# Mutating a nanobody against a C-terminal sorting domain protein

The target was a secretion system C-terminal sorting domain-containing protein, or possibly one domain of it. Its modelled site combined strands and loops, with a hydrophobic patch beside basic side chains.

Target sequence: MKKKLLFTFFLLISCLAFSQEKSIYKVSAVPNPFTNSTKIIFNAVNSSPTTFTVKNVLGKTVYSKKINTVKGKNSVPFYKGDLSKGIYIYSLQNKKQITSKRFVIQ

Starting nanobody: QLQLVESGGGLVQAGGSLRLSCTASGSYLLIGWFRQGPGKEREFVAYIDTEAGVAYYADSVKGRFTISRDNAKNTLYLQMNSLKSEDTAVYYCAALPLSDLTKRVWGKGTRVTVSS

Predicted starting complex, target first:
Amino acid sequence: MKKKLLFTFFLLISCLAFSQEKSIYKVSAVPNPFTNSTKIIFNAVNSSPTTFTVKNVLGKTVYSKKINTVKGKNSVPFYKGDLSKGIYIYSLQNKKQITSKRFVIQ
Amino acid sequence: QLQLVESGGGLVQAGGSLRLSCTASGSYLLIGWFRQGPGKEREFVAYIDTEAGVAYYADSVKGRFTISRDNAKNTLYLQMNSLKSEDTAVYYCAALPLSDLTKRVWGKGTRVTVSS
Repeated sequence: MKKKLLFTFFLLISCLAFSQEKSIYKVSAVPNPFTNSTKIIFNAVNSSPTTFTVKNVLGKTVYSKKINTVKGKNSVPFYKGDLSKGIYIYSLQNKKQITSKRFVIQ
Repeated sequence: QLQLVESGGGLVQAGGSLRLSCTASGSYLLIGWFRQGPGKEREFVAYIDTEAGVAYYADSVKGRFTISRDNAKNTLYLQMNSLKSEDTAVYYCAALPLSDLTKRVWGKGTRVTVSS
């Protein structure tokens, strides 16, 4: 009796955890294109550890930074530094998902 | 599911020309050519950003190679002129699918041999 109730409760908790799948949304780089700097703006459902990465056209990671999101609107500045002009793929990754988009350095 | 099929590779004399083709079965953001020479790492050759409509070239091929696209046939071309022995490689078509920019898709490659 108690084991069946605990199993049912565990299944319900698992379903609730699974339904929290969309943790980062409305992702964009503003401005895009940019010359020296941009901001990656996005919404997060919860505070969570998140990795921001930038890859070049070869798929090589040229920038990586760990951030902690806040519930709601987030903004992460990015500076071109020594990166060449061209297209880059940036990503935001936490334990639930990865979201990728492009920006252009001109 | 995005798939890429290359063709047009072969044996060509130094100074000669060759045209590679890549037919895509799907939608992509970036599409381009990479190559791997004997004993070398895979390197970038040229790509097109379909949103900007702009082509980019590796310095080693600028002025000799031209990338272009036929949207009606969903086919990418690489016109290679003034070929050198150092251009000998397996040439790969590669693309970033619009559905998932984290999953680069590669063709099987087409071999180009430039003889002296």

Numbering runs sequentially along each chain and follows no antibody scheme. All structures and binding effects here were model predictions, and experiments might show something different.

At the start, the target's hydrophobic Val57, Leu58, Ile87 and Ile89 met aromatic and leucine side chains of the binder, while target Arg102 paired with binder Asp49 and Glu51. Each step mutated the template, meaning the best design so far, and was compared with it.

## Step 1: Leu29Asp, Tyr47His, Glu51Gly

Together, Leu29Asp, Tyr47His and Glu51Gly scored below the starting template. The variant could not be placed reliably on the target. Binder Leu29 in CDR1 and Glu51 in CDR2, two of the variable loops, had engaged target Arg102, while Tyr47 had covered target Val57 and Ile87. Lost packing and a lost salt bridge were both plausible causes.

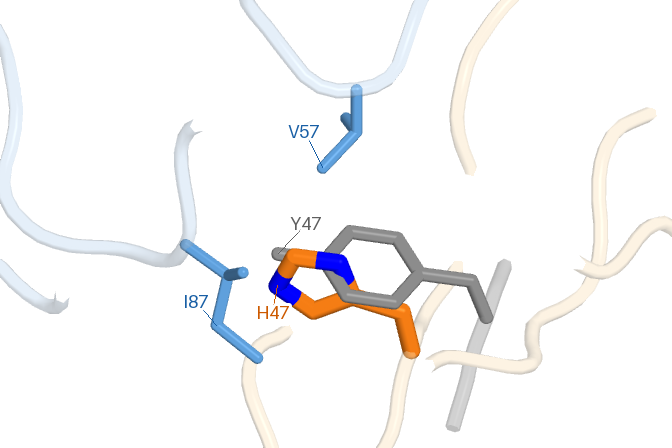
Tyr47His beside target Val57 and Ile87, with the old side chain gray, the new one orange and target residues blue. The close-ups each come from a single predicted structure, whose polar contacts are dashed; some don't hold up in repeat predictions, and the text doesn't count them.

## Step 2: Glu51Tyr, Leu96Met, Leu101Glu

Combining Glu51Tyr, Leu96Met and Leu101Glu gave a predicted loss, with no dependable binding geometry. Tyrosine could not reproduce Glu51's salt bridge to target Arg102. Both leucines, in CDR3, had rested against target Ile89, so glutamate at 101 may have brought charge too near a nonpolar surface, despite the neighbouring target Lys101.

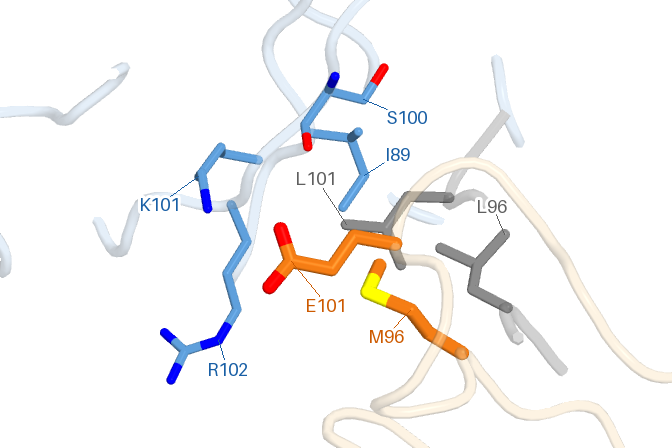
Leu101Glu and Leu96Met with target Ile89, Ser100, Lys101 and Arg102.

## Step 3: Leu96Met

Leu96Met alone produced a large predicted gain and became the template. Methionine lay against target Ile89, as leucine had. Elsewhere, binder Arg104 added a hydrogen bond to the backbone of target Asn56, and target Leu58 gained contact with binder Trp106 while losing it with Phe44. The flexible, unbranched side chain may have let CDR3 settle better over the hydrophobic patch.

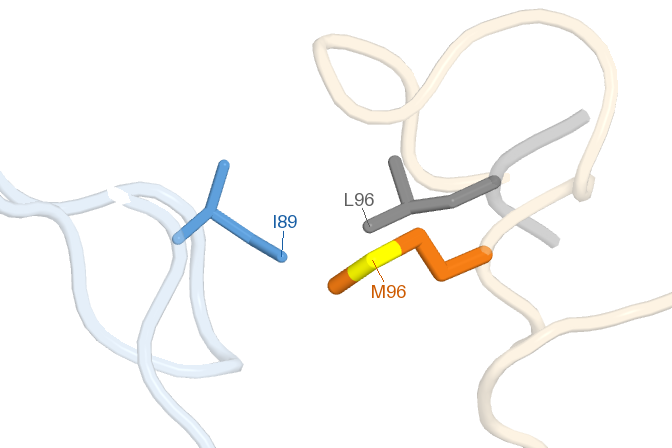
Leu96Met next to target Ile89.

## Step 4: Leu30His, Tyr47Asp, Thr102Asp

The variant carrying Leu30His, Tyr47Asp and Thr102Asp scored far below the template, and its placement was uncertain. Binder Leu30 and Tyr47 had shared target Val57, and Tyr47 had also met target Ile87 through packing and a hydrogen bond to its backbone. Thr102 had only grazed target Ser100. Polar replacements facing valine and isoleucine probably suited that surface poorly.

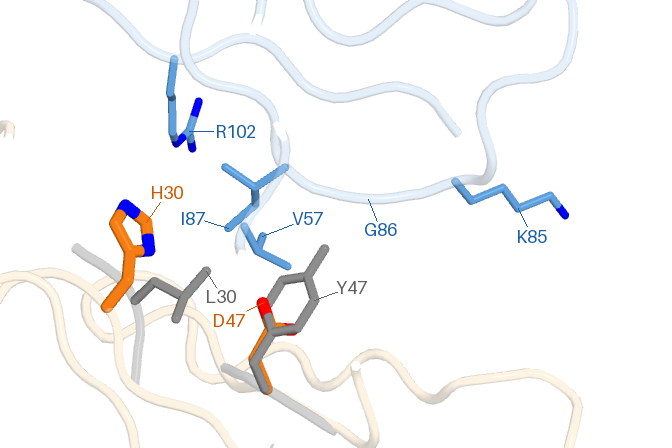
Tyr47Asp and Leu30His laid onto the template's pose, near target Val57, Gly86 and Ile87.

## Step 5: Asp49Phe, Tyr56Thr

Asp49Phe with Tyr56Thr brought a large predicted loss, and no convincing complex emerged. In CDR2, Asp49 had touched target Ile87 and formed a salt bridge with target Arg102, which a bulky, neutral phenylalanine could not do. Just beyond that loop, Tyr56 had lain over target Gly86, probably out of a threonine's reach. Either mutation could have been responsible.

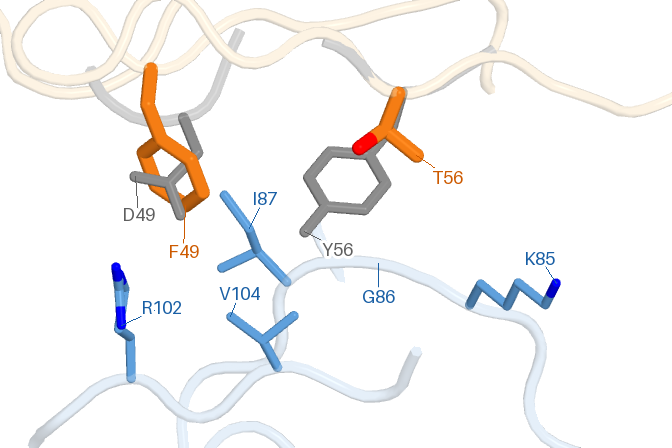
Asp49Phe and Tyr56Thr superimposed on the template's pose, with target Gly86, Ile87 and Arg102.

## Step 6: Glu51Asp

On its own, Glu51Asp scored below the template. Glutamate had both leaned against target Arg102 and formed a salt bridge with it, whereas aspartate hardly reached it. The charge was unchanged, so the missing methylene group apparently left the carboxylate too distant in this version of the loop.

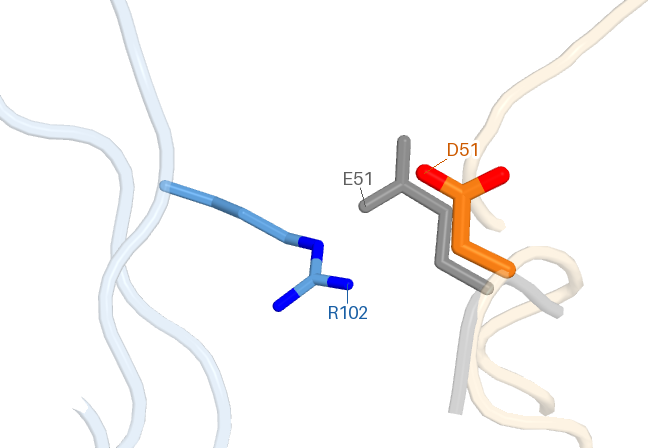
Glu51Asp beside target Arg102.

## Step 7: Tyr56His

The single mutation Tyr56His led to a predicted loss. Tyrosine had covered target Gly86, but histidine only brushed Gly86 and Ile87, and binder Leu30 also lost contact with target Val57. Glycine leaves the backbone exposed for a flat ring to lie on, and the smaller, more polar imidazole seemed to cover it less well.

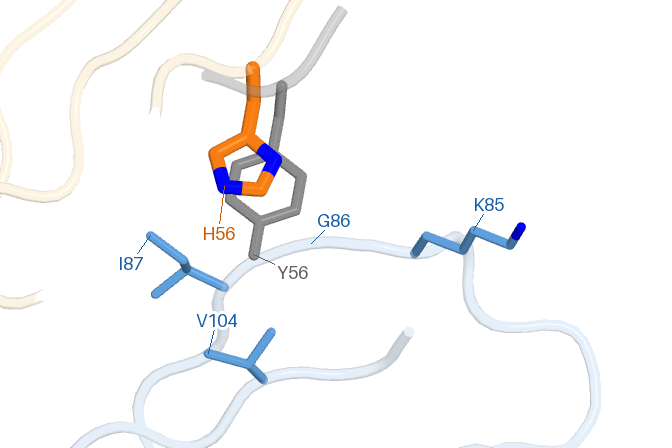
Tyr56His with target Lys85, Gly86, Ile87 and Val104.

## Step 8: Leu30Met, Leu101Ala

Pairing Leu30Met with Leu101Ala put the design far below the template, without a trustworthy pose. Binder Leu30 had contacted target Val57, and Leu101 had spanned target Ile89, Ser100 and Lys101. Alanine would leave much of that strand surface uncovered, a likely cost, although the methionine's share was unknown.

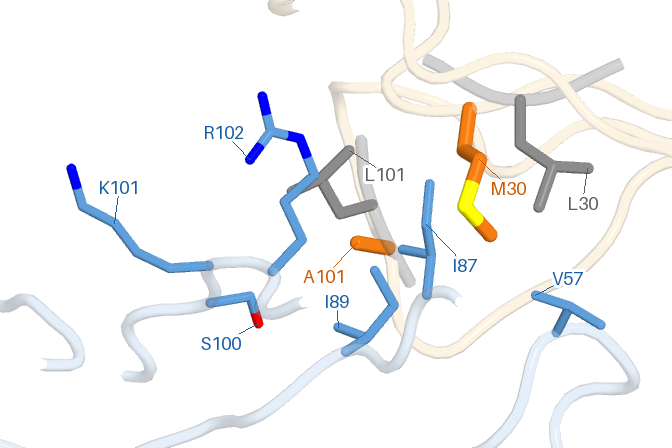
Leu101Ala and Leu30Met among target Val57, Ile87, Ile89, Ser100 and Lys101.

## Step 9: Leu101Tyr, Thr102Asp

Leu101Tyr and Thr102Asp, neighbours in CDR3, gave a large predicted loss. No reliable new contacts could be assigned. Tyrosine may have been too bulky for the leucine's place against target Ile89, Ser100 and Lys101. Alternatively, a new charge at binder position 102, previously at the very edge of the interface, may have disturbed the loop.

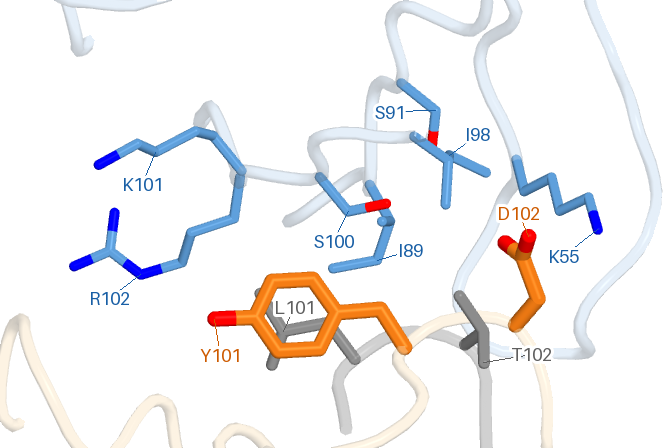
Leu101Tyr and Thr102Asp near target Ile89, Ser100 and Lys101.

## Step 10: Glu51Trp, Leu101Gln, Arg104Met

With Glu51Trp, Leu101Gln and Arg104Met, the nanobody scored far below the template and found no clear docking position. The mutations removed an acidic partner of target Arg102, put a polar amide where leucine had met target Ile89, and removed the arginine that had hydrogen-bonded to the target backbone at Asn56 and Val57. Their effects could not be separated.

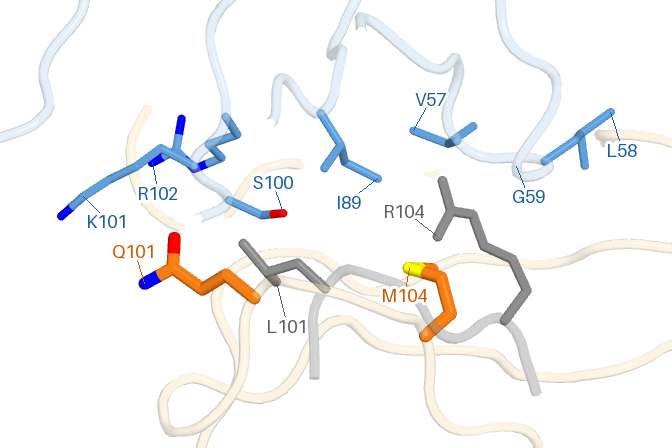
Arg104Met and Leu101Gln with target Val57, Leu58, Ile89 and Lys101.

## Step 11: Tyr56Thr, Arg104Val

Tyr56Thr plus Arg104Val resulted in a large predicted loss, leaving the complex poorly defined. Short, branched side chains replaced both the ring over target Gly86 and the arginine reaching target Asn56 and Val57. The result was consistent with the preference for tyrosine in step 7, though valine could also have contributed.

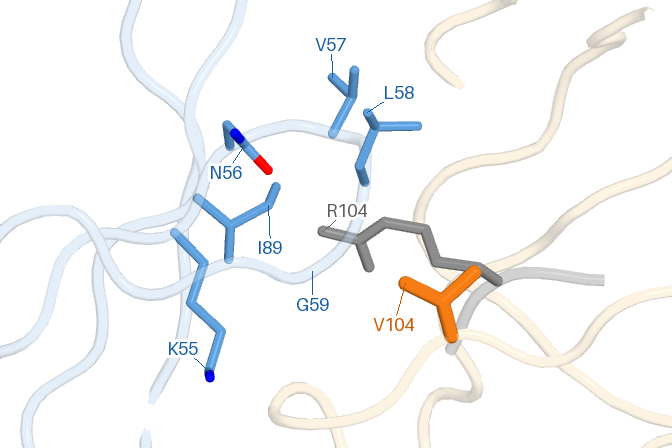
Arg104Val beside target Asn56, Val57 and Leu58.

## Step 12: Tyr47Asp, Glu51Asp

The pair Tyr47Asp and Glu51Asp scored far below the template, and no credible pose was found. Glu51Asp alone had cost less, which suggested an added penalty at position 47, at the base of CDR2. Aspartate there offered a charge in place of the ring that had covered target Val57 and Ile87, and was probably too short to keep the backbone hydrogen bond.

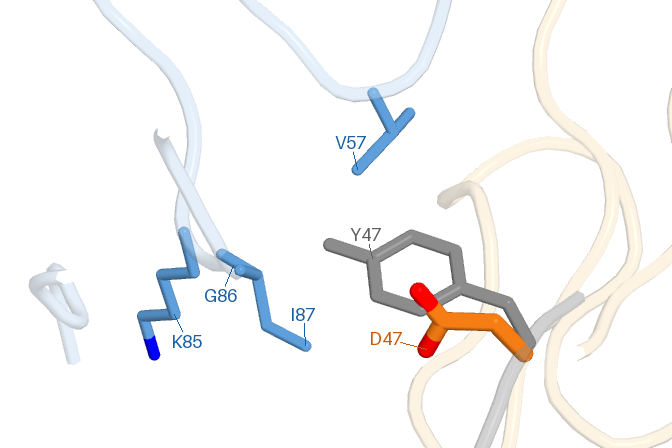
Tyr47Asp overlaid on the template's pose, with target Val57, Lys85, Gly86 and Ile87.

## Step 13: Leu101Ser, Arg104Leu

Introducing Leu101Ser and Arg104Leu caused a large predicted loss, with the binding mode unresolved. Small, polar serine could supply little of the leucine's packing against target Ile89 and Lys101, and leucine at 104 had no side-chain donor for the target backbone at Asn56 and Val57. This step alone could not distinguish the two. The template still carried only Leu96Met.

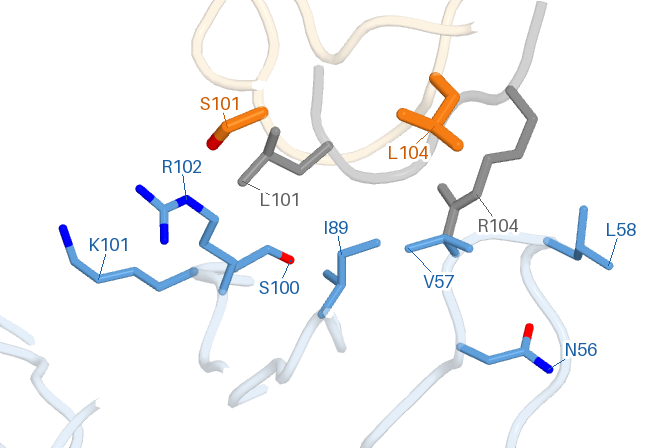
Arg104Leu and Leu101Ser with target Asn56, Val57, Ile89 and Lys101.

## Step 14: Lys103Arg, Arg104Leu

Lys103Arg with Arg104Leu scored above the template, and both were carried forward. Binder position 103 had no persistent target contact before or after. Leu104 gave up the arginine's hydrogen bonds and only skimmed target Val57 and Leu58, while binder Tyr56 picked up contact with target Lys85. The local contacts did not explain the gain. However, Arg104 was evidently replaceable, which pointed to Leu101Ser as the likelier problem in step 13.

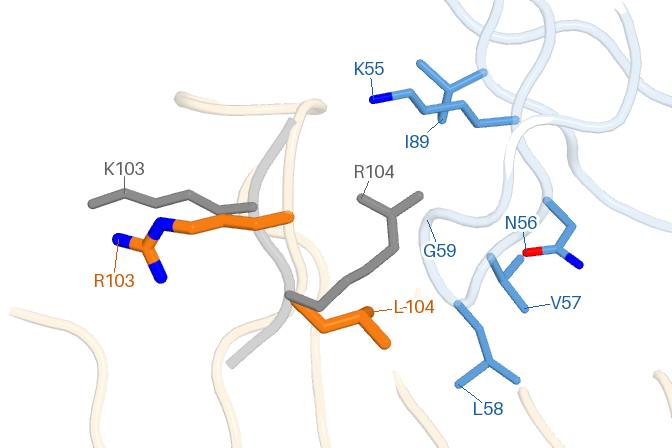
Arg104Leu and Lys103Arg near target Asn56, Val57 and Leu58.

## Step 15: Glu51Asp, Ala52Ser, Leu98Arg

Glu51Asp, Ala52Ser and Leu98Arg yielded a predicted gain and entered the template together. Unlike in step 6, Asp51 kept the salt bridge to target Arg102. Neither position 52 in CDR2 nor 98 in CDR3 held a lasting target contact, before or after mutation. The changed surroundings may have positioned the shorter acid better, but no single mutation could be credited.

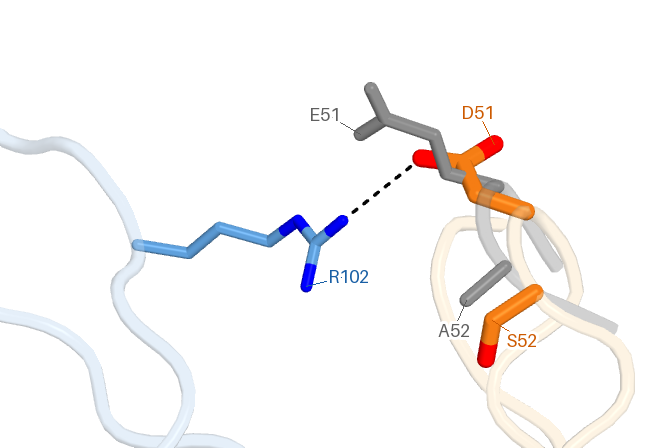
Glu51Asp and Ala52Ser beside target Arg102.

## Step 16: Leu29Glu, Leu30Ile

In CDR1, Leu29Glu and Leu30Ile scored far below the template. Glu29 exchanged the leucine's packing against target Arg102 for a salt bridge. Ile30 kept target Ile87 but lost Val57, while binder Tyr56 gained contact with Ile87. With Asp49 and Asp51 already paired to the arginine, another acid may have added too little to repay the lost nonpolar contact, though isoleucine's different branching could also have mattered.

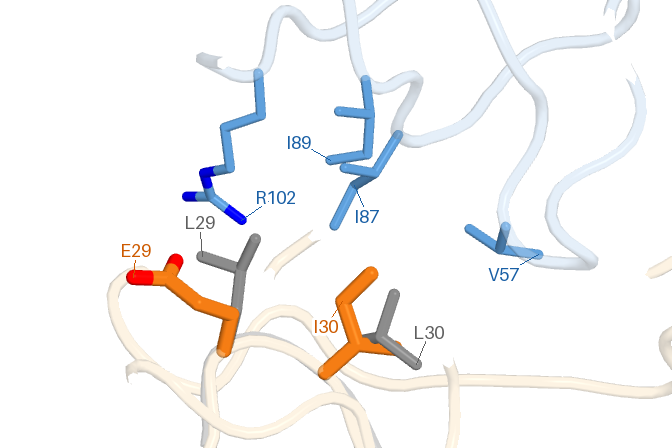
Leu30Ile and Leu29Glu with target Val57, Ile87, Ile89 and Arg102.

## Step 17: Val54Thr

Val54Thr scored about level with the template and was not kept. Neither side chain at this CDR2 position made sustained contact with the target, which probably explained why exchanging a methyl group for a hydroxyl mattered so little.

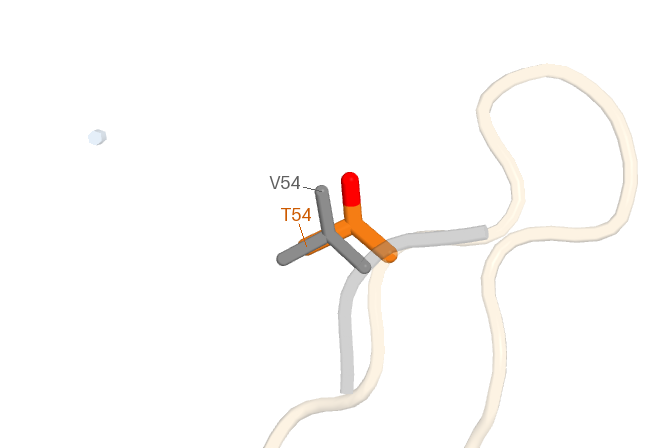
Val54Thr, with no target residue close enough to be drawn.

## The final design

The best design was the template from step 15, carrying Glu51Asp, Ala52Ser, Leu96Met, Leu98Arg, Lys103Arg and Arg104Leu. It scored far above the starting nanobody, and its interface was predicted with moderate confidence.

Final sequence: QLQLVESGGGLVQAGGSLRLSCTASGSYLLIGWFRQGPGKEREFVAYIDTDSGVAYYADSVKGRFTISRDNAKNTLYLQMNSLKSEDTAVYYCAAMPRSDLTRLVWGKGTRVTVSS

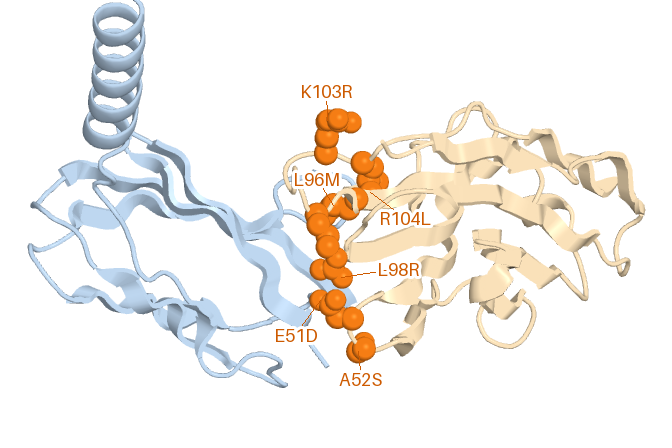
The whole final complex, with the target pale blue, the binder pale orange and side chains that differ from the start as orange spheres.

## What this target wants from a binder

The predictions favored nonpolar cover for the target's hydrophobic patch. Binder Leu30 and Tyr47 covered target Val57 and Ile87, with the tyrosine also hydrogen-bonding to the Ile87 backbone, while binder Phe34 and Trp106 met target Leu58. Target Ile89 took binder Met96 and Leu101, and that methionine was the only mutation to give a predicted gain on its own. Over target Lys85 and Gly86 lay binder Tyr56, a position where tyrosine was preferred to histidine.

Around target Arg102, the favored arrangement was acids at binder positions 49 and 51 with leucine packing from 29. Whether aspartate was long enough at 51 depended on the rest of the binder.

The predictions argued against putting charged or small polar residues at binder positions 47 and 101, shrinking Tyr56, or removing either acid, although most of that evidence came from combined mutations. Polar contacts alone were a poor guide: a design that gained a salt bridge scored far below its template, while one that gave up hydrogen bonds and kept the main hydrophobic packing scored above.